Q: The target is a bifunctional nuclease family protein from a Chloroflexota bacterium: MQIPVVVESVRMNLSNGQRVVILKDNKLDRYLLVWVGQSESAAIALELQNEKAPRPLTCDLLKSVIEELGAKVKSVNITELTDGIFYARLNIANEKGEDLDIDSRPSDAIALAVRTNSPIYVEDDILDREAIKMPAEQDDRLDVYRDFVNSLFERGFDVEEGERRPDA

The starting design is a 76-residue minibinder: GKITAKEFIDELIRLARARGFKVTEKGYKELLEEFTDERLQKLLKRPDLEIVIGTIEAKDENGEEEPQPFIYIKKR

Predicted structure:
């Protein structure tokens, strides 16, 4: 059974730089972590932030090609998790209304879905096996980070710390 | 005073290590590529966005669940 999910966030691990897309099942208040590459995570994050790259990204081009061919993205589906690999499918209706079912990486499928406002589904057995509950984001270890980040908005940024003389 | 993106990342790493988190060379490099001076200056012009740091219980390389620190940008 396919369960609807939404993109809750795209996160980067401070320790190792891994990127993850967090998918939320609002009905059962559970989250699926989908590990993604740097470029795909950036593409998803841009759309979530209502930002555009100066030139079309690969996922923007993919959307344009689909639309120029008269097709429509109906949904994207995360259908399988095997040996640690998530598999996804694009459900696309061509201009004749025929359904196409196209293999995709989950990251590409999600990046397309957010740009087309298409529903995202995950098979229930994947959520049953892999979904987590997330604790409240209150964590005393992180208070120092919040204070530091908040001070950033008050201090501003320099473009670079250039060469300093004399004591460089 | 103002800081550079590199100084921002260096302080984030210092704080992470002080809290017992391991930070790899790959993690440092990825942070520098993600948070450039230009990216952070643009972020300052978006009061609707905030930087969030939190933890997620996730499996490490040995399969053990442990808290791992994540950074992301969230709409307020």
């Amino acid at each position: 059974m396919q369960i609807p999910v939404v993109v809750e966030s795209v996160r980067m691990n401070l320790s190792n730089g891994q990127r993850v897309v967090i998918l939320k099942d609002n009905k059962l208040d559970r989250y699926l972590l989908v590990w993604v590459g740097q470029s795909e995570s950036a593409a998803i994050a841009l759309e979530l932030q209502n930002e555009k790259a100066p030139r079309p990204l690969t996922c923007d081009l993919l959307k344009s090609v689909i639309e120029e061919l008269g097709a429509k993205v109906k949904s994207v589906n995360i259908t399988e998790l095997t040996d640690g690999i998530f598999y996804a499918r694009l459900n696309i209706a061509n201009e004749k209304g025929e359904d196409l079912d196209i293999d995709s990486r989950p990251s590409d499928a999600i990046a397309l879905a957010v740009r087309t406002n298409s529903p995202i589904y995950v098979e229930d057995d994947i959520l049953d096996r892999e979904a987590i509950k997330m604790p409240a984001e209150q964590d005393d270890r992180l208070d120092v980070y919040r204070d530091f980040v908040n001070s950033l908005f008050e201090r501003g940024f320099d473009v670079e710390e250039g060469e300093r003389r004399p004591d460089a | 005073g103002k800081i550079t993106a590199k100084e921002f990342i260096d302080e984030l790493i210092r704080l992470a290590r002080a809290r017992g988190f391991k930070v790899t060379e790959k993690g440092y490099k990825e942070l520098l590529e993600e948070f450039t001076d230009e990216r952070l200056q643009k972020l300052l012009k978006r009061p609707d966005l905030e930087i969030v740091i939190g933890t997620i219980e996730a499996k490490d390389e040995n399969g053990e669940e442990e808290p791992q620190p994540f950074i992301y940008i969230k709409k307020r």

How does it sit?

A: The binder's second strand pairs with the target backbone at Met12 and Leu14. Its first helix lies against a target helix bearing Val144, Tyr145 and Phe148, while its second helix forms salt bridges with target Arg19. All structures and binding effects here are computed from a model's assessment of the interface, not measured.

Q: Take K29E/L43I/I53V/G54T. Binder Lys29 has no steady contact, Leu43 grazes target Phe153, Ile53 rests on target Leu142 and Tyr145, and Gly54 brushes Leu142. Is this mutant bad news for binding?

A: No, predicted binding rises, and it becomes the baseline. Binder Thr54 hydrogen-bonds to target Arg11 and meets Glu137, while the smaller Val53 keeps only Tyr145. The new hydroxyl may outweigh hydrogen bonds lost elsewhere, though no substitution is isolated.

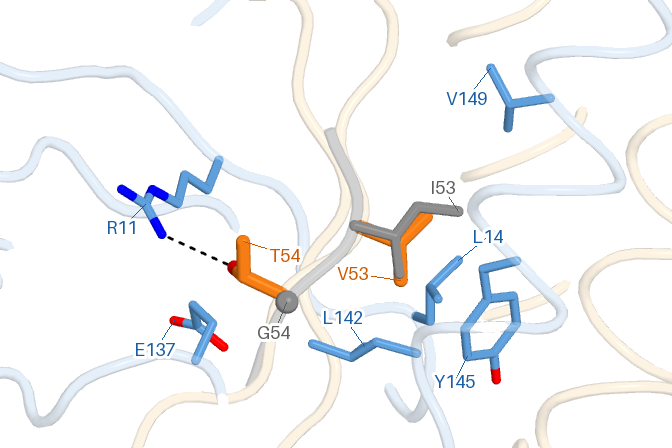
I53V/G54T near target Arg11, Glu137 and Tyr145, with old side chains gray, new ones orange and target residues blue. Each close-up shows one of several predicted models, with close polar atoms joined by dashes; the discussion ignores those that don't recur across predictions.

Q: In K2Y/I51F/Y72W, the original Lys2 skims the target's acidic tail, Ile51 touches target Val149, and Tyr72 lies on target Ser9 and Arg11. What is the predicted consequence?

A: Decline. Binder Phe51 adds target Phe153, but Tyr2 finds no steady partner and Trp72 loses tyrosine's hydrogen bond to Arg11. That loss, or the extra bulk, may be responsible.

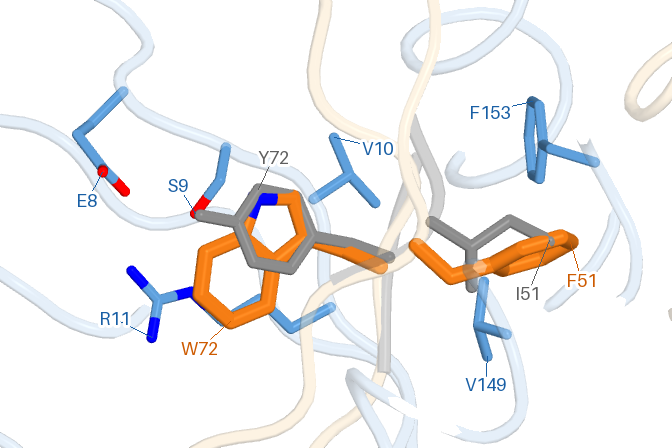
Y72W/I51F beside target Ser9, Arg11, Val149 and Phe153.

Q: Is binding lost with K2R/I43M/T55E? Binder Lys2 only brushes the acidic tail, Ile43 target Phe153, and Thr55 the target around Leu142.

A: No, it is predicted to be preserved, and the baseline stays. Binder Arg2 hydrogen-bonds to the backbone of target Phe157, and Glu55 to target Tyr145. Contacts lost along the binder's first helix may offset those gains.

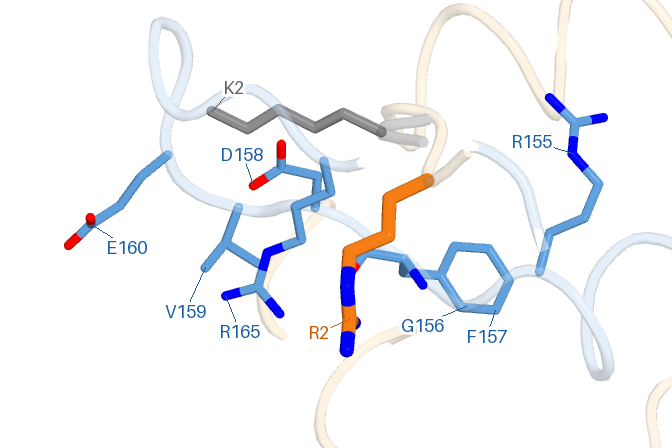
K2R beside target Gly156, Phe157 and Asp158.

Q: Binder Leu15, Ala16 and Arg19 line the target helix from Arg141 to Phe148, and Asp37 grazes target Glu160. What does L15R/A16S/R19Q/D37S do to binding?

A: Nothing notable in the prediction, so it isn't kept. Binder Arg15, Ser16 and Ser37 add hydrogen bonds to target Val144, Tyr145 and Asp158 respectively, while Gln19 lets go of Arg141 and Val144. The changes may cancel.

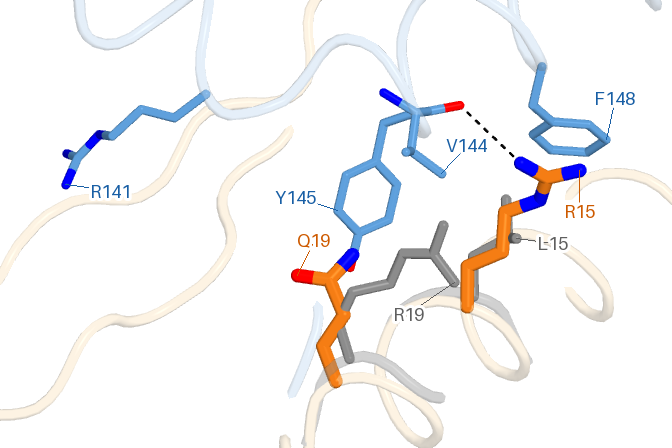
L15R/R19Q against target Arg141, Val144, Tyr145 and Phe148.

Q: After A16S/T55I/I56L, does the binder attach better? Its Ala16 contacts target Tyr145, Thr55 hardly reaches target Leu142, and Ile56 rests on target Arg11 and Met134.

A: Yes, it is predicted to attach better, and this becomes the baseline. Binder Ser16 hydrogen-bonds to Tyr145, Ile55 nestles against target Arg141 and Leu142, and Leu56 shifts to target Pro135. Better nonpolar packing is a plausible reason, since A16S also appeared in a neutral mutant.

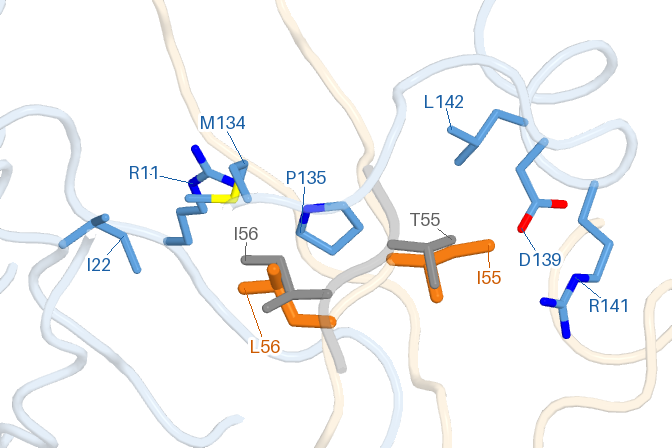
I56L/T55I near target Pro135, Arg141 and Leu142.

Q: Is E11K/R19Q/A58V bad news? Binder Glu11 leans on target Phe148, binder Arg19 on target Arg141 and Val144, and Ala58 skims target Asn13 and Trp35.

A: No, the prediction is neutral, leaving the baseline unchanged. Binder Gln19 hydrogen-bonds to Arg141's backbone, and Val58 settles against Trp35. Lys11 still meets Phe148, suggesting that this contact depends little on charge.

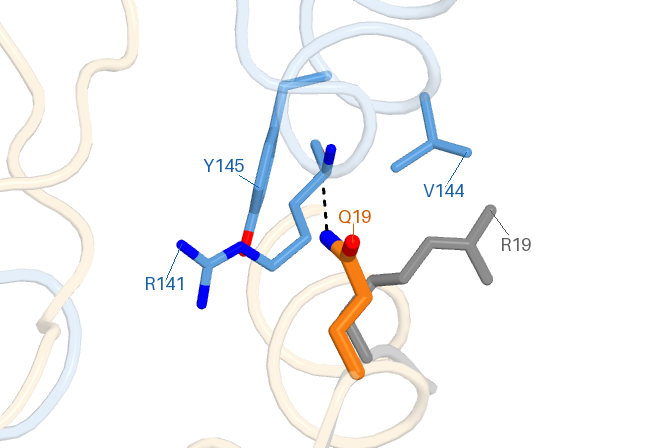
R19Q beside target Arg141, Val144 and Tyr145.

Q: Binder Ile3 touches target Phe148 and Leu152, Glu11 shares Phe148, Pro69 pairs with target Leu14, and Tyr72 covers target Ser9 and Arg11. What verdict describes the prediction for I3V/E11Q/P69Y/Y72H?

A: Weaker. Binder Val3 loses Phe148 and His72 loses Ser9, although Tyr69 reaches target Leu142 and Tyr145. The smaller side chains, or the loss of proline's rigidity, may cost more than that reach provides.

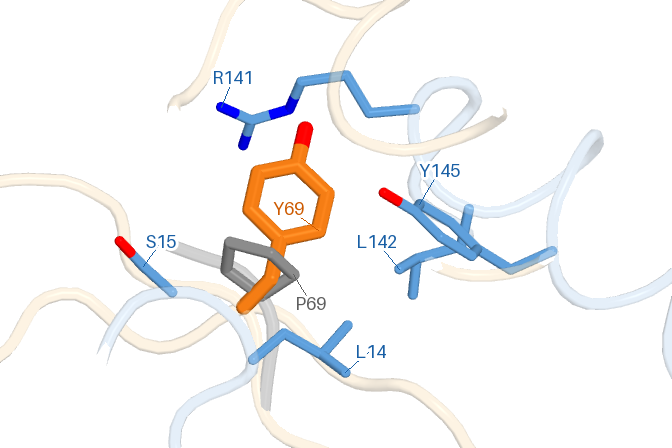
P69Y among target Leu14, Leu142 and Tyr145.

Q: Is binding lost with G27A/E34F/I55P/Q68E? Binder Gly27 skims the target loop around Asn16, Glu34 salt-bridges target Arg19, Ile55 contacts target Arg141 and Leu142, and Gln68 hydrogen-bonds to target Asn13.

A: Yes, predicted binding declines sharply. Binder Glu68 keeps its hydrogen bond, but Phe34 cannot form the salt bridge, and Pro55 trades Arg141 for target Pro135. Proline, lacking a backbone amide hydrogen, may also disturb the binder's first strand.

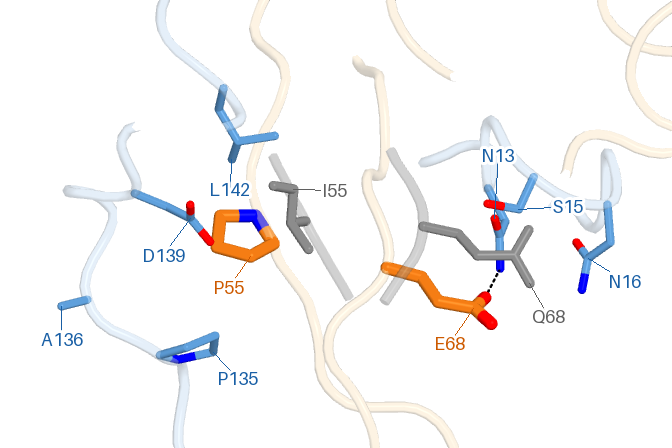
I55P/Q68E near target Asn13, Pro135 and Leu142.

Q: What does V23R/K26N/I55F/P69S do? Binder Val23 and Lys26 graze the target loop around Ser15, Ile55 sits on target Arg141 and Leu142, and Pro69 on target Leu14.

A: It greatly weakens predicted binding. Binder Ser69 keeps the backbone pairing but no longer packs against Leu14, while Phe55 spreads onto target Asp139 and Tyr145. A looser strand or an oversized ring could be at fault.

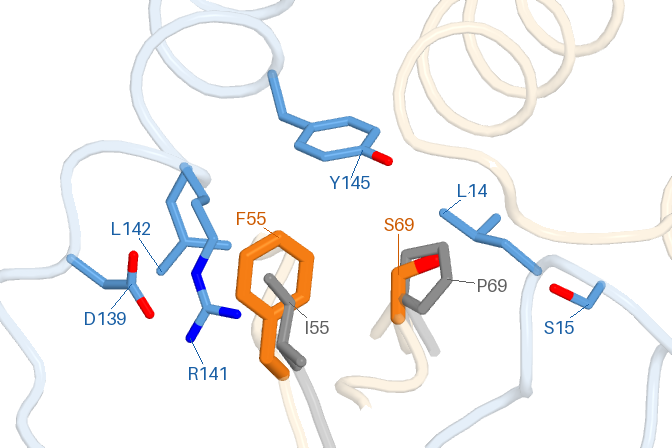
I55F/P69S near target Leu14, Asp139, Leu142 and Tyr145.

Q: Does the binder attach better after E11K/R19Q/E57T? Its Glu11 meets target Phe148, its Arg19 meets target Arg141 and Val144, and its Glu57 has no steady partner.

A: No, modelled attachment is about as before, and the baseline stands. The packing persists, with binder Gln19 adding a hydrogen bond to Arg141's backbone. Thr57 stays unengaged, so the interface probably changes too little to matter.

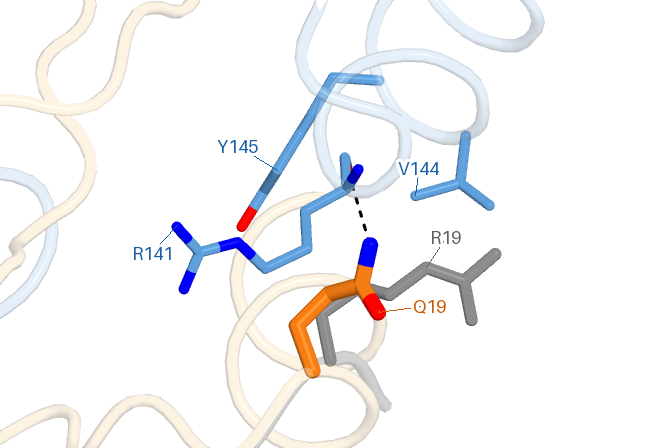
R19Q facing target Arg141, Val144 and Tyr145.

Q: Binder Glu7 has no steady contact, Leu56 touches target Pro135, Ile71 target Met12 and Leu14, and Tyr72 target Ser9 and Arg11. Is E7M/L56D/I71V/Y72W bad news?

A: Yes, predicted binding suffers. Binder Asp56 exchanges Pro135 for a salt bridge with Arg11, and the shorter Val71 stops packing against Met12. Trp72 keeps the same partners. Lost nonpolar contact may outweigh the new charge pair.

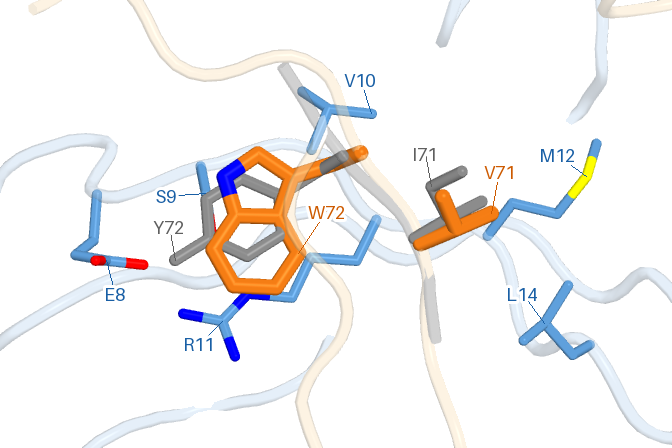
I71V/Y72W along target Ser9, Arg11, Met12 and Leu14.

Q: With binder Glu7 unengaged, Glu11 on target Phe148, and Leu49 and Glu50 just brushing target Phe153, what is the prediction for E7D/E11P/L49F/E50Y?

A: Decline. Binder Phe49 gains target Gln49 and Pro11 retains Phe148, but binder Ile3 loses that ring and Gln68 loses its hydrogen bond to target Asn13. Proline may distort the first helix at a position that tolerates lysine.

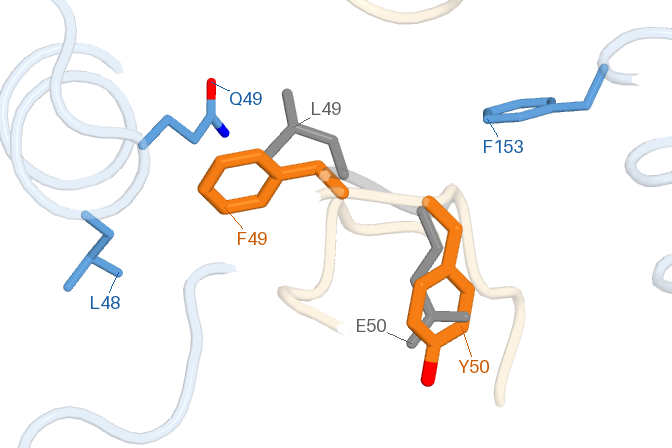
L49F/E50Y beside target Leu48, Gln49 and Phe153.

Q: Is binding lost with F8M/E34D/I55M/I71A? Binder Phe8 contacts target Phe148 and Leu152, Glu34 target Met12 and Arg19, Ile55 target Arg141 and Leu142, and Ile71 target Met12 and Leu14.

A: Yes, computed binding falls steeply. Binder Met8 and Asp34 retain those partners, but Met55 swaps Arg141 for target Asp139, and Ala71 loses its packing against Met12. Both isoleucines may matter, since their branched shape suits strands.

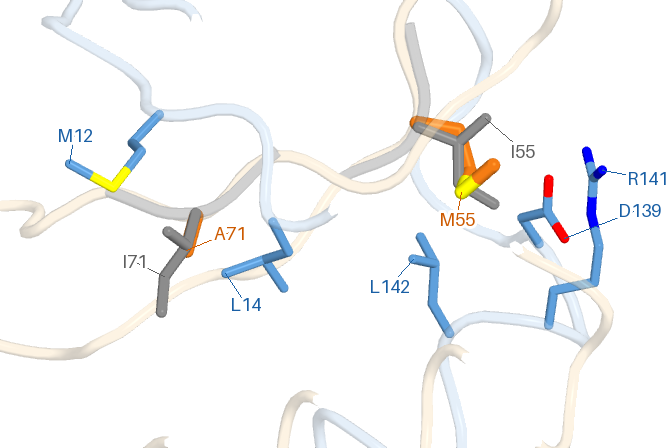
I71A/I55M near target Met12, Leu14, Asp139 and Leu142.

Q: Binder Ile51 rests on target Val149 and Phe153, Val53 on target Leu14 and Tyr145, Gln68 on target Asn13, and Pro69 on Leu14. What does I51T/V53I/Q68N/P69H do?

A: It weakens predicted binding severely. Binder His69 gains a hydrogen bond to target Ser15, but Ile53 loses Leu14, and binder Ile71 stops packing against target Met12. Polar Thr51 may also suit its oily neighbors poorly.

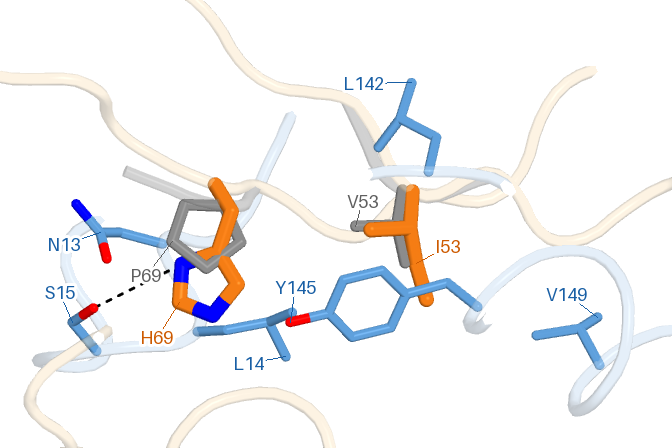
P69H/V53I near target Leu14, Ser15 and Tyr145.

Q: Does E11K/R19Q/K74R make the binder attach better? Its Glu11 lies on target Phe148 and its Arg19 on target Arg141 and Val144, while Lys74 lacks a steady contact.

A: No, it is expected to attach about as before, so it isn't adopted. Binder Lys11 and Gln19 preserve the packing, and Arg74 adds a salt bridge to target Glu137. Competition from water may limit that bridge's value.

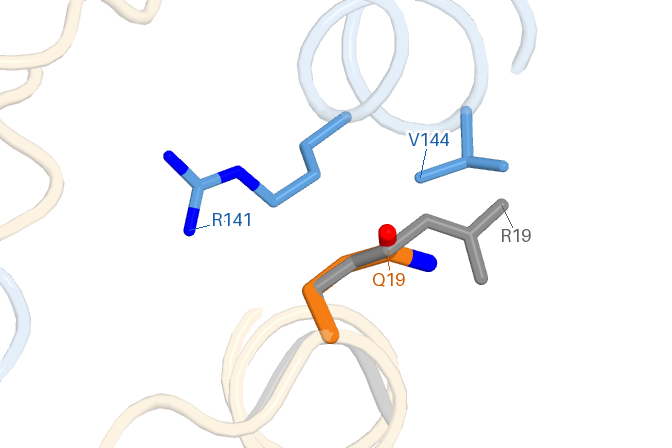
R19Q next to target Arg141 and Val144.

Q: Is E11K/A58V/N62D bad news? Binder Glu11 touches target Phe148, Ala58 grazes target Asn13 and Trp35, and Asn62 has no steady partner.

A: No, predicted binding holds level, and the baseline remains. Binder Lys11 keeps Phe148 and Asp62 stays free. Val58 reaches Trp35, apparently too small an addition to count.

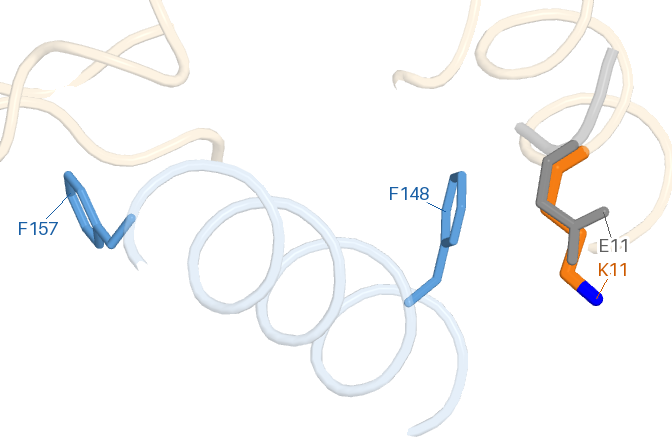
E11K near target Phe148 and Phe157.

Q: Binder Glu11 meets target Phe148, Glu30 salt-bridges target Arg19, Phe70 spans target Arg11 to Asn13 plus Val20 and Trp35, and Lys75 skims the target around Gln49. What is predicted for E11A/E30D/F70I/K75H?

A: Decline, and a large one. Binder Asp30 loses the salt bridge and Ile70 loses Val20 and Trp35, though His75 hydrogen-bonds to target Leu48's backbone. Both shortened side chains probably lack the necessary reach.

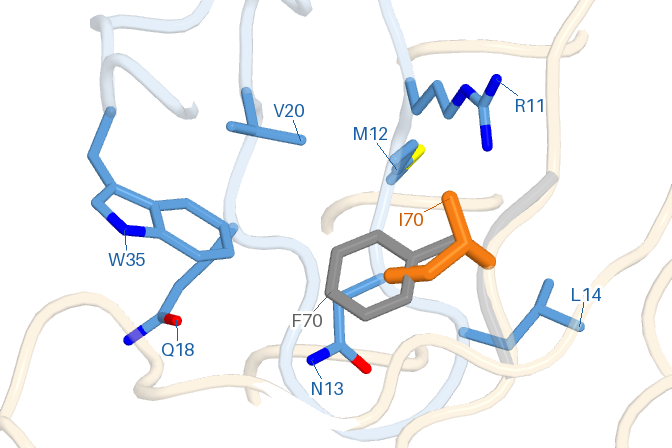
F70I among target Arg11, Met12, Asn13, Val20 and Trp35.

Q: Which design comes out best overall?

A: The baseline carrying K29E/L43I/I53V/G54T and A16S/T55I/I56L: GKITAKEFIDELIRLSRARGFKVTEKGYEELLEEFTDERLQKILKRPDLEIVVTILEAKDENGEEEPQPFIYIKKR

It is predicted to bind better than the start, with a confidently modelled interface.

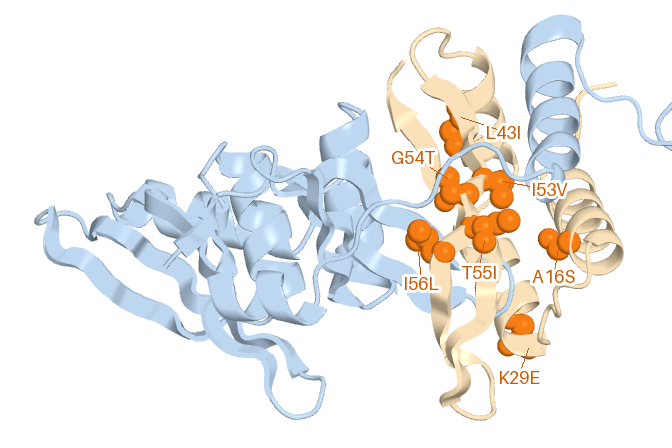
The final complex, with the target pale blue, the binder pale orange and side chains that differ from the start as orange spheres.

Q: What does this target want from a binder?

A: The predictions favor a strand paired with target Met12 and Leu14, carrying rigid Pro69, aromatic Phe70 and Tyr72, and branched Ile71. On the binder's other strand, they favor aliphatic side chains at 51, 53, 55 and 56, with Thr54 offering a hydroxyl to target Arg11.

The favored design covers target Phe148 with nonpolar binder residues Ile3, Phe8, Leu12 and Leu15, and hydrogen-bonds Ser16 to target Tyr145. Glutamates at binder positions 30 and 34 hold target Arg19. Lysine at binder position 11 and glutamine at 19 appear tolerated.

Because substitutions come in groups, individual blame is an inference. Still, the predictions disfavor mutants that replace binder Pro69 or Tyr72, shrink 70 or 71, break the salt bridges to target Arg19, put proline at 11, or exchange Ile55 for proline, phenylalanine or methionine.